The antibody covered a largely helical surface of an HTH MerR-type domain-containing protein from Streptomyces, where lysine and arginine side chains lay among threonines and exposed hydrophobic residues.

Target sequence: MDGDTLFTIGALTRRTGLTVKTIRFHSDTGIVPPTDRSPAGHRLYAIGALARLDLVRTLRDLGLDLAVILQVLDREVSVPEVAGAHADALEVQIRTLRLRRAVL

Starting antibody Fv, heavy and light chains: VH: QVQLQQWGAGLLKPSETLSLTCGVYGESVSSYDWSWVRQPPGKRLEWIGEIYHDGLTDYHPSLKSRVTISLDMSKNQFSLNLTSVTAADTAVYFCARSGPPPEARLDPWGQGTLVTVSS VL: DIQMTQSPSFVSASVGDRVTITCRASQGIDSFLAWYQQKPGKAPKLVIYAASNLHSGVPSRFSGSGSGTEFTLTISSLQPEDFATYYCQHGYDPSSFGQGTKLEIK

Predicted starting complex, target first:
């Protein structure tokens, strides 16, 4: 396996299971920027993009906002800090939903 | 300035293939991304899928096994095929130009084609 | 998948009224939301994109606001031509629409 191989968006979709729209969205918003562009202008990505996309997917599945995810990816905050803050936010949400049910 | 006009057969029997074409006027089909959307009678709009200017596609997971969207650069058109139709596929089908991700931005739209699948 | 819920399902209003329609997403979608107007037998028309940007040719009485999970479409002074069904749409994947809000004349 050549670790210096560059991937097209199509190749990324096959390896990650993500849609083209999702990869283009993360690329254009700077969350997973392309490594290079082909002579035809197509986005190209190094192997590290696979791990970065997987981390973004995981954080999105936990319900985190993209701004927070970008802070994690830029190492401005740690995963434990973000996980702790998110767990606290979920507790507030759970209490709110329980209150709504009690009023019914 | 961009105009979309759509055509195709509007009456199908179960198990047939739905085939619709959207003609693009005023711009090249290779310059933009394109969507198909449908609306069952009296119900909400449903996104079917999208084809990008480079020929890549995304489809709604519930339709992915039956749907194909294609570009025809020589005719400046894009198309929708939906195989193995049932009555649940009865809807008005629309083509539309997609805005760039991440925007939800469908403009302009085709005029719509009612496709009825007989019971 | 991200669920879009609109409220109310119906609005009965008079010409000149201020009307607000809400769209809620089950997950954060930042500002990647559009509003469409649809009249019976017609294709939808884009009103607002990116939550707050007024589409070209749409009257300034229409405005959009919100980010994250909660979004509103406001018509500041309702006109006869504004009676229609309004849909929100998110730009994430898979894209989906709200169930619609039908705006009727009182």
């Amino acid at each position: 396996m050549d670790g210096d191989t560059l991937f097209t968006i199509g190749a990324l979709t096959r390896r990650t299971g993500l849609t083209v729209k999702t990869i283009r969205f993360h690329s254009d918003t700077g969350i997973v920027p392309p490594t290079d562009r082909s002579p035809a202008g197509h986005r190209l990505y190094a192997i590290g993009a696979l791990a970065r996309l997987d981390l973004v997917r995981t954080l999105r599945d936990l319900g985190l906002d993209l701004a927070v995810i970008l802070q994690v990816l830029d190492r401005e905050v740690s995963v434990p800090e973000v996980a702790g803050a998110h767990a606290d936010a979920l507790e507030v949400q759970i209490r709110t939903l329980r209150l709504r049910r009690a009023v019914l | 300035q961009v105009q979309l006009q759509q055509w195709g057969a509007g009456l199908l029997k179960p198990s047939e293939t739905l085939s619709l074409t959207c003609g693009v006027y005023g711009e090249s089909v290779s310059s933009y991304d394109w969507s198909w959307v449908r609306q069952p009678p009296g119900k909400r709009l449903e996104w079917i899928g999208e084809i990008y200017h480079d020929g890549l596609t995304d489809y709604h997971p519930s339709l992915k096994s039956r749907v194909t969207i294609s570009l025809d650069m020589s005719k400046n058109q894009f198309s929708l095929n939906l195989t193995s139709v049932t009555a649940a596929d009865t809807a008005v089908y629309f083509c539309a130009r997609s805005g760039p991700p991440p925007e939800a931005r469908l403009d302009p739209w085709g005029q719509g084609t009612l496709v009825t699948v007989s019971s | 998948d991200i669920q879009m819920t609109q409220s109310p399902s119906f609005v009965s209003a008079s010409v000149g009224d201020r009307v607000t329609i809400t769209c809620r997403a089950s997950q954060g979608i930042d500002s990647f939301l559009a509003w469409y107007q649809q009249k019976p037998g017609k294709a939808p028309k884009l009103v607002i994109y990116a939550a707050s940007n007024l589409h070209s040719g749409v009257p300034s009485r229409f405005s959009g606001s919100g980010s994250g999970t909660e979004f509103t479409l406001t018509i500041s002074s309702l006109q006869p031509e504004d009676f229609a069904t309004y849909y929100c749409q998110h730009g994430y994947d898979p894209s989906s629409f709200g169930q619609g809000t039908k705006l009727e004349i009182k």

All structures and effects of sequence changes were inferred from computed models of the interface, and none was measured. Residues are numbered sequentially along each chain, without an antibody numbering scheme. In each round, a script made replacements in the best design so far, called the parent.

## Round 1: Heavy-chain 56 and 58

The heavy chain received asparagine in place of Leu56 and glutamate in place of Asp58. Leu56 had rested against target Ile9, Gly10 and Val20, while Asp58 had hydrogen-bonded to the backbone of target Val20 and Lys21.

The predicted verdict on the pair was greatly reduced binding, and the parent was kept. The variant could not be placed reliably. Plausibly, asparagine was too polar for the hydrophobic patch, or glutamate too long to meet the same backbone groups.

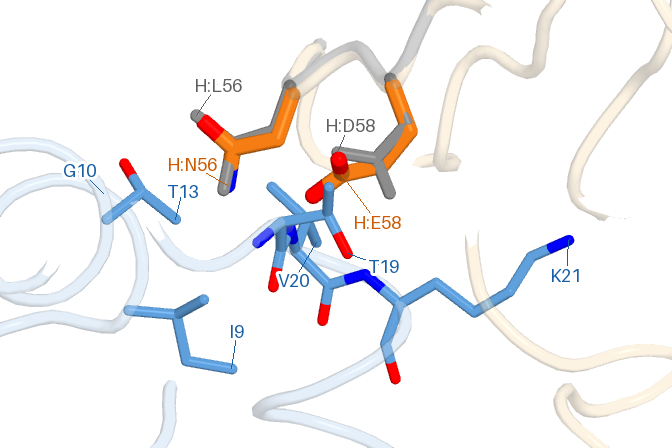
Heavy-chain Asn56 and Glu58 overlaid on the parent's pose near target Ile9, Gly10, Val20 and Lys21, with old side chains gray, new ones orange and target residues blue. These views use one predicted model apiece and draw its polar contacts as dashes; only those that persist from model to model count as bonds in the text.

## Round 2: Heavy-chain 53 and 102

The heavy chain took aspartate in place of His53, which had grazed target Arg24, and glutamate in place of Pro102, which had lain against target Phe25.

In simulations of the complex, the variant was predicted to bind about as favorably as the parent, which stayed. Asp53 formed a salt bridge with Arg24, but Glu102 scarcely reached Phe25. Heavy-chain Pro101 also lost its packing against Arg24, as did light-chain Tyr92 against Phe25. An electrostatic gain may have offset a packing loss.

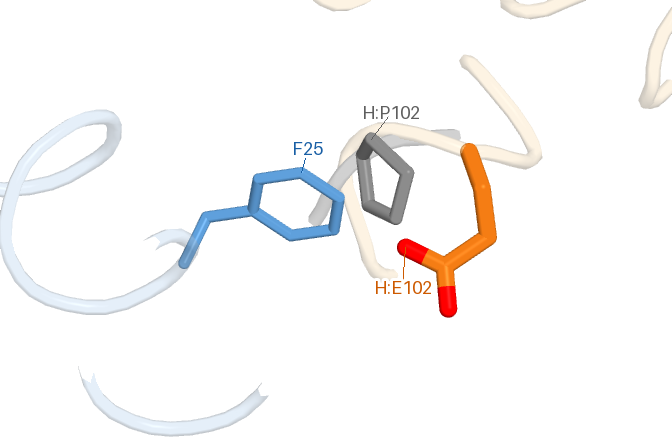
Glutamate in place of heavy-chain Pro102 beside target Phe25, with the parent overlaid on the new pose.

## Round 3: Heavy-chain 56 and 101

Serine went in place of heavy-chain Leu56, the partner of target Ile9, Gly10 and Val20, and glutamate in place of heavy-chain Pro101, which had leaned on target Arg24 and Phe25.

Set against the parent, the variant was predicted to bind far more weakly and was dropped. No dependable arrangement emerged. Both replacements traded nonpolar surface for polar groups that are costly to bury, so either could have been responsible.

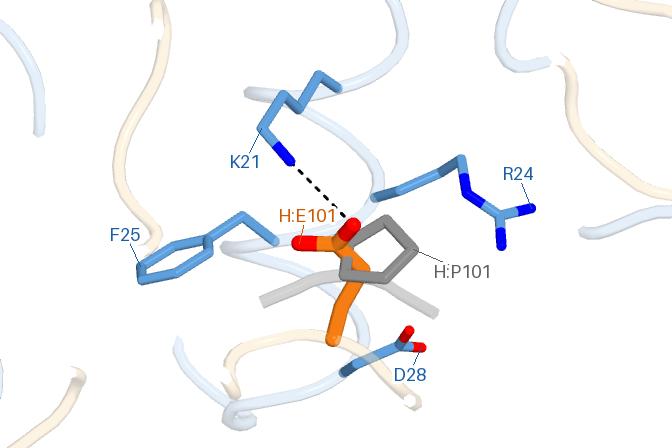
Glutamate in place of heavy-chain Pro101, with target Lys21, Arg24, Phe25 and Asp28.

## Round 4: Heavy-chain 56 and 58 again

The heavy chain carried aspartate in place of Leu56, at the hydrophobic patch around target Ile9, and tyrosine in place of Asp58, which had engaged the target backbone at Val20 and Lys21.

Predicted binding with these replacements worsened sharply, and the parent stood. The complex was too uncertain to assign contacts. A charge probably suited the patch poorly, and a bulky phenol was unlikely to reproduce a small carboxylate's hydrogen bonds.

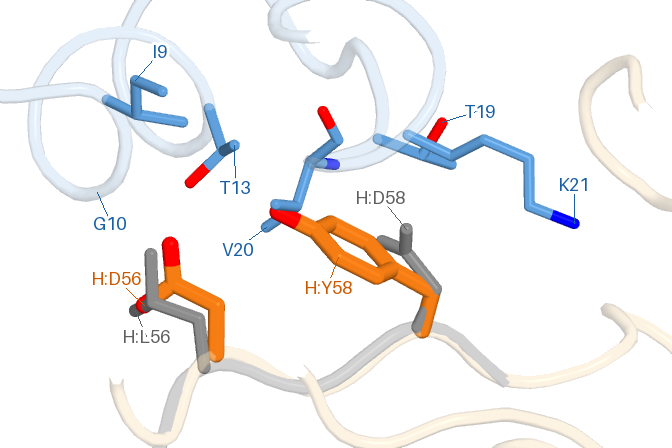
Heavy-chain Asp56 and Tyr58 overlaid on the parent's pose near target Ile9, Gly10, Thr19, Val20 and Lys21.

## Round 5: Heavy-chain 33 and light-chain 92

Serine stood in place of heavy-chain Asp33, the salt-bridge partner of target Arg24, and lysine in place of light-chain Tyr92, which had contacted target Phe25 and Leu66.

The pair was worth a look because it severely impaired modelled binding. It yielded no trustworthy structure and was discarded. Removing an acid and adding a base may have made this basic surface harder to approach, and the aromatic packing was probably missed too.

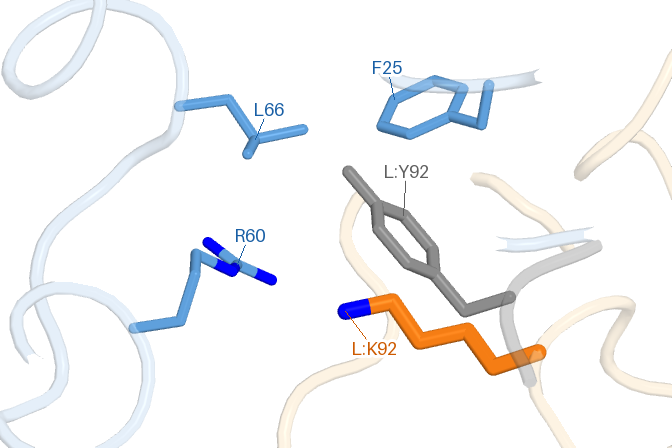
Lysine in place of light-chain Tyr92, with target Phe25, Arg60 and Leu66.

## Round 6: Light-chain 27 and 30

The light chain received tryptophan in place of Gln27, which had only brushed target Arg60, and serine in place of Asp30, which had sat against target Leu66.

As far as predicted binding went, the pair was beneficial, and the variant became the parent. Trp27 lay across target Asp65 and Leu66 and hydrogen-bonded to the backbone of target Leu64. Ser30 hardly met Leu66, while light-chain Tyr92 gained packing and a hydrogen bond with target His26. The indole's broad face and NH donor offered a likely explanation, although removing a charge beside leucine may also have helped.

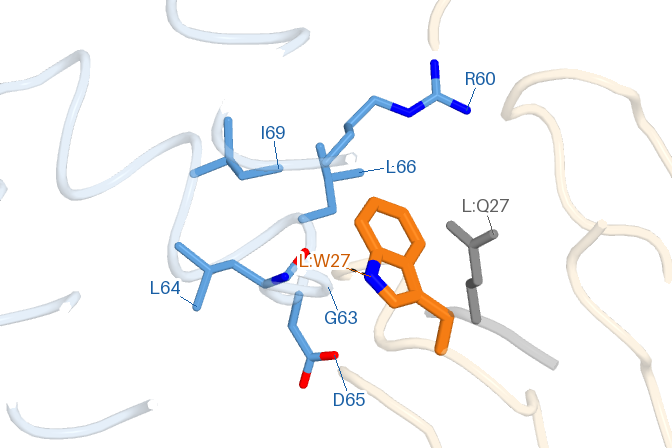
Tryptophan in place of light-chain Gln27, with target Arg60, Leu64, Asp65, Leu66 and Ile69.

## Round 7: Heavy-chain 52 and 101

The heavy chain took glycine in place of Tyr52 and threonine in place of Pro101. In this parent, those residues had touched target Val20 and Arg24, respectively.

The computed verdict was reduced binding, so neither was kept. Gly52 made no lasting contact, and Thr101 only skimmed target Lys21. Salt bridges appeared from heavy-chain Asp33 and Asp54 to Lys21 and Arg24, respectively, but light-chain Tyr92 lost packing against target Phe25 and His26. The added charge pairs apparently did not repay the lost ring contacts.

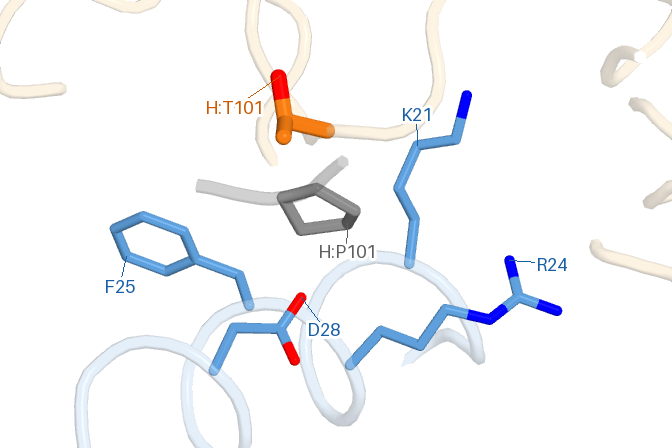
Threonine in place of heavy-chain Pro101, with target Lys21, Arg24, Phe25 and Asp28.

## Round 8: Heavy-chain 54 and 102

Glycine went in place of heavy-chain Asp54, in faint contact with target His42, and tryptophan in place of heavy-chain Pro102, which had rested on target Phe25 and Thr29.

In simulations, the variant was predicted to bind less favorably than the parent and was set aside. Yet Trp102 kept proline's partners and added target Asp28, so the contacts did not explain the result. Losing a proline and introducing a glycine may have loosened the loops.

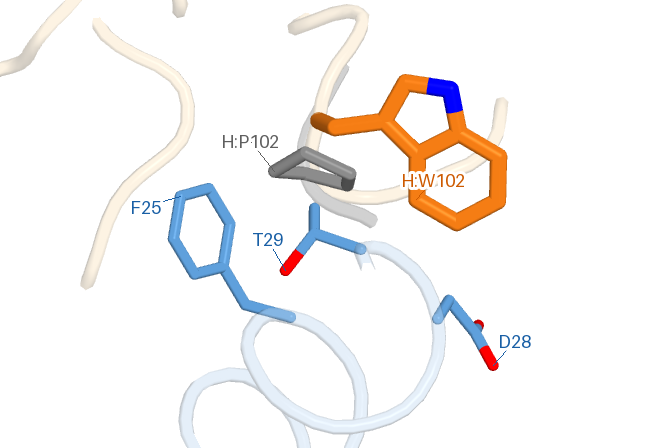
Tryptophan in place of heavy-chain Pro102, with target Phe25, Asp28 and Thr29.

## Round 9: Light-chain 27 and 93

The light chain carried asparagine in place of Trp27, which had spanned target Leu64 to Leu66, and serine in place of Asp93, which had hydrogen-bonded to target Thr19 and Thr22.

Compared with the parent, the variant was expected to bind much more weakly and went no further. The antibody shifted on the target, leaving Asn27 just within reach of target Arg60. Ser93 held the bond to Thr19 but lost that to Thr22. The missing indole was a likely cause, though the missing negative charge could have contributed.

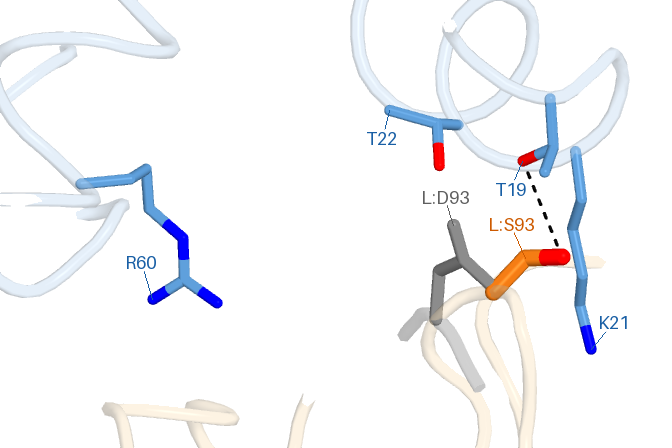
Serine in place of light-chain Asp93, with target Thr19, Lys21, Thr22 and Arg60.

## Round 10: Light-chain 92 and 93

Arginine stood in place of light-chain Tyr92, then touching target Phe25, His26 and Arg60, and lysine in place of light-chain Asp93, the partner of target Thr19 and Thr22.

Modelled binding with this pair worsened greatly, leaving the parent unchanged. Although no credible placement was found, repulsion seemed likely, since adjacent positive charges had been put near target Lys21 and Arg60.

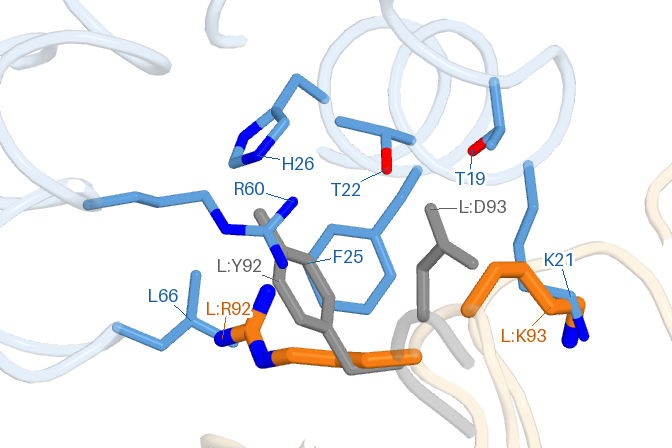
Light-chain Arg92 and Lys93 overlaid on the parent's pose near target Thr19, Lys21, Thr22, Phe25, His26 and Arg60.

## Round 11: Heavy-chain 50 and light-chain 93

Histidine went in place of heavy-chain Glu50, which had formed a salt bridge with target Lys21, and serine in place of light-chain Asp93, bonded to target Thr19 and Thr22.

This variant merited attention because its predicted binding was badly impaired. It was dropped, with its contacts unresolved. Removing both acids probably left Lys21 without enough countercharge.

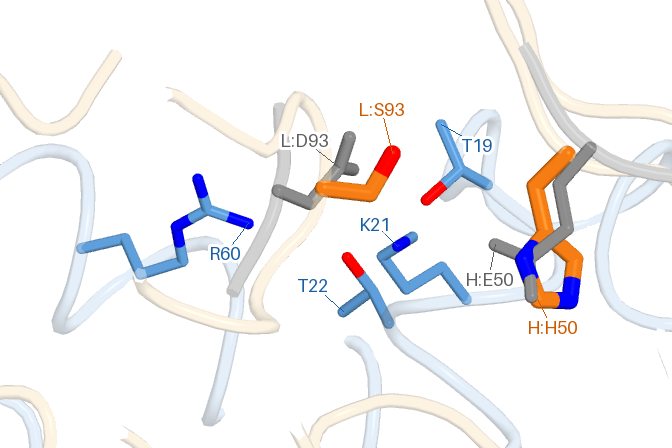
Heavy-chain His50 and light-chain Ser93 overlaid on the parent's pose near target Thr19, Lys21, Thr22 and Arg60.

## Round 12: Light-chain 93 and 94

The light chain received glutamate in place of Asp93, still paired with target Thr19 and Thr22, and tyrosine in place of Pro94, which had lacked any consistent contact.

For computed binding, the pair was beneficial, and both replacements entered the parent. Glu93 gave up the Thr22 bond but formed a salt bridge with target Arg60, while its own backbone hydrogen-bonded to Thr19. Tyr94 settled against Thr19. The longer acid's reach, the new ring's packing, or both may have accounted for the gain.

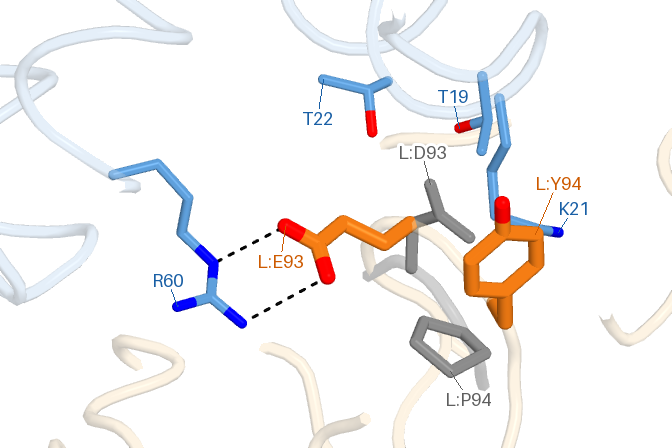
Glutamate and tyrosine in place of light-chain Asp93 and Pro94, with target Thr19, Lys21, Thr22 and Arg60.

## Round 13: Heavy-chain 52 and 53

The heavy chain took phenylalanine in place of Tyr52, then lying against target Val20, Lys21 and Arg24, and aspartate in place of His53, at the fringe of Arg24.

The predicted verdict was improved binding, and this variant became the parent. Phe52 retained Val20 and Lys21, Asp53 formed salt bridges with target Arg24 and Arg43, and heavy-chain Asp54 came to rest on target His42. An acid near these arginines made chemical sense, but Asp53 had brought no net gain alongside Glu102 in round 2. Any benefit may have depended on its surroundings, and Phe52 may have contributed.

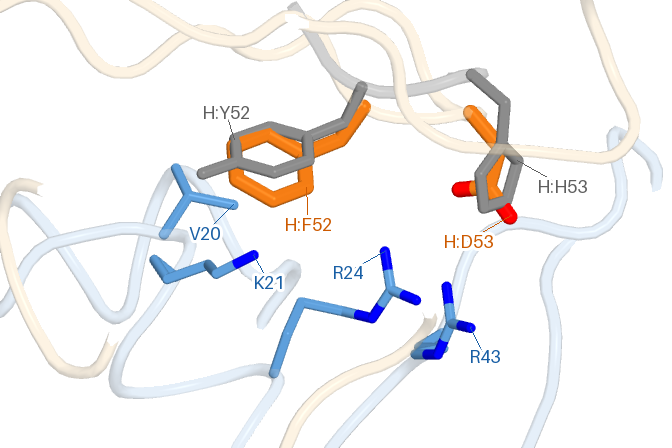
Phenylalanine and aspartate in place of heavy-chain Tyr52 and His53, with target Val20, Lys21, Arg24 and Arg43.

## Round 14: Heavy-chain 103 and light-chain 95

Glutamine stood in place of heavy-chain Glu103 and proline in place of light-chain Ser95. Neither original residue had touched the target persistently.

In the simulated complex, the variant was predicted to bind less favorably than the parent, which was retained. Pro95 met target Lys21, but heavy-chain Glu50 lost its packing there, and heavy-chain Asp53 lost its salt bridge to target Arg43. Proline may have crowded the lysine or reshaped the loop.

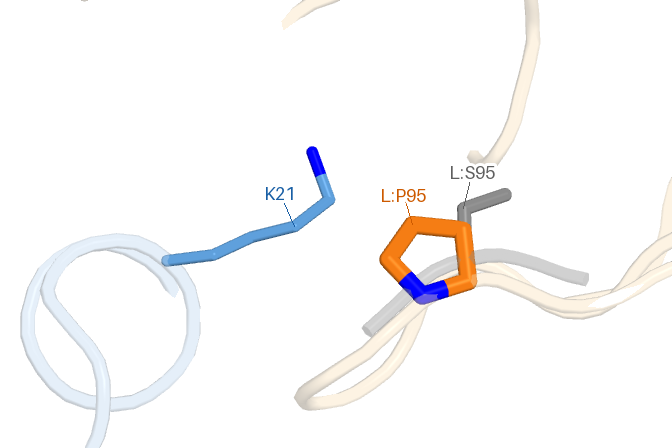
Proline in place of light-chain Ser95 beside target Lys21.

## Round 15: Heavy-chain 98 and 103

The heavy chain carried threonine in place of Ser98 and glutamine in place of Glu103, neither of which had held a stable target contact.

Variant and parent were predicted to bind about the same, and the parent stayed. Thr98 grazed target Lys21, Gln103 still found no regular partner, and contacts were both gained and lost elsewhere. The apparent tolerance of Gln103 pointed, without proof, to light-chain Pro95 as the liability in round 14.

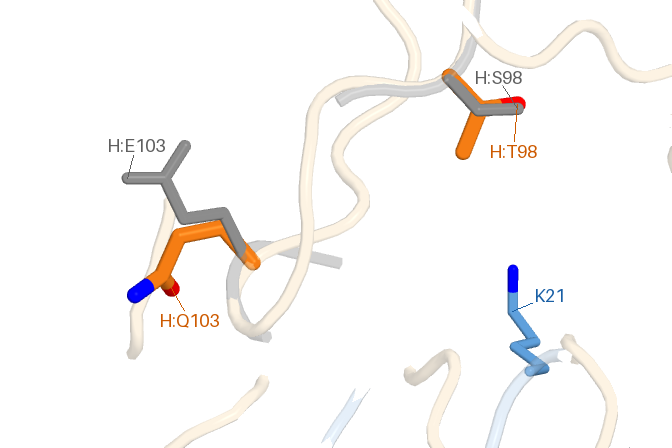
Threonine and glutamine in place of heavy-chain Ser98 and Glu103, with target Lys21.

## What the predictions favored

The best design came from round 13. It carried heavy-chain Phe52 and Asp53 and light-chain Trp27, Ser30, Glu93 and Tyr94. Its interface was modelled with confidence, and its predicted binding far exceeded that of the starting antibody.

Final sequences: VH: QVQLQQWGAGLLKPSETLSLTCGVYGESVSSYDWSWVRQPPGKRLEWIGEIFDDGLTDYHPSLKSRVTISLDMSKNQFSLNLTSVTAADTAVYFCARSGPPPEARLDPWGQGTLVTVSS VL: DIQMTQSPSFVSASVGDRVTITCRASWGISSFLAWYQQKPGKAPKLVIYAASNLHSGVPSRFSGSGSGTEFTLTISSLQPEDFATYYCQHGYEYSSFGQGTKLEIK

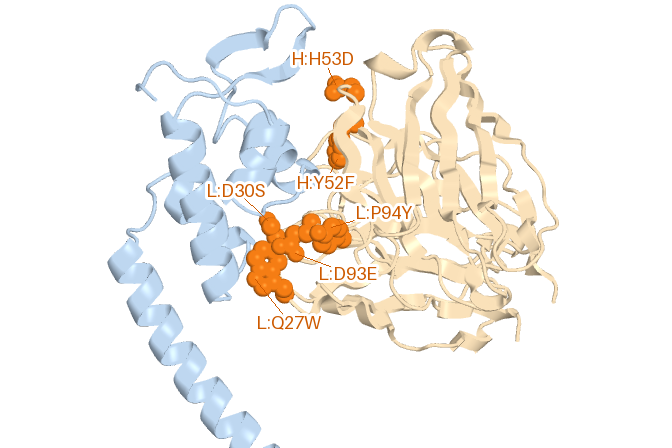
The final complex, with the target pale blue, the antibody pale orange and side chains that differ from the start as orange spheres.

The predictions favored acids facing the target's basic residues: heavy-chain Glu50 at Lys21, heavy-chain Asp33 and Asp53 at Arg24, the latter also reaching Arg43, and light-chain Glu93 at Arg60. A short acid, heavy-chain Asp58, suited the target backbone at Val20 and Lys21.

They also favored nonpolar and aromatic cover around these charges. On the heavy chain, Leu56 and Phe52 met target Val20, and the compact Pro101 and Pro102 met target Phe25. On the light chain, Trp27 and Tyr92 flanked target Leu66, each supplying a hydrogen bond nearby, while Tyr94 covered target Thr19.

Because replacements came in pairs, these individual preferences remained inferences. The designs to avoid, by these predictions, were those that put polar residues at heavy-chain 56 or positive charges at light-chain 92 and 93, introduced glycine at heavy-chain 52 or 54, or stripped away the rings and acids that engaged the target.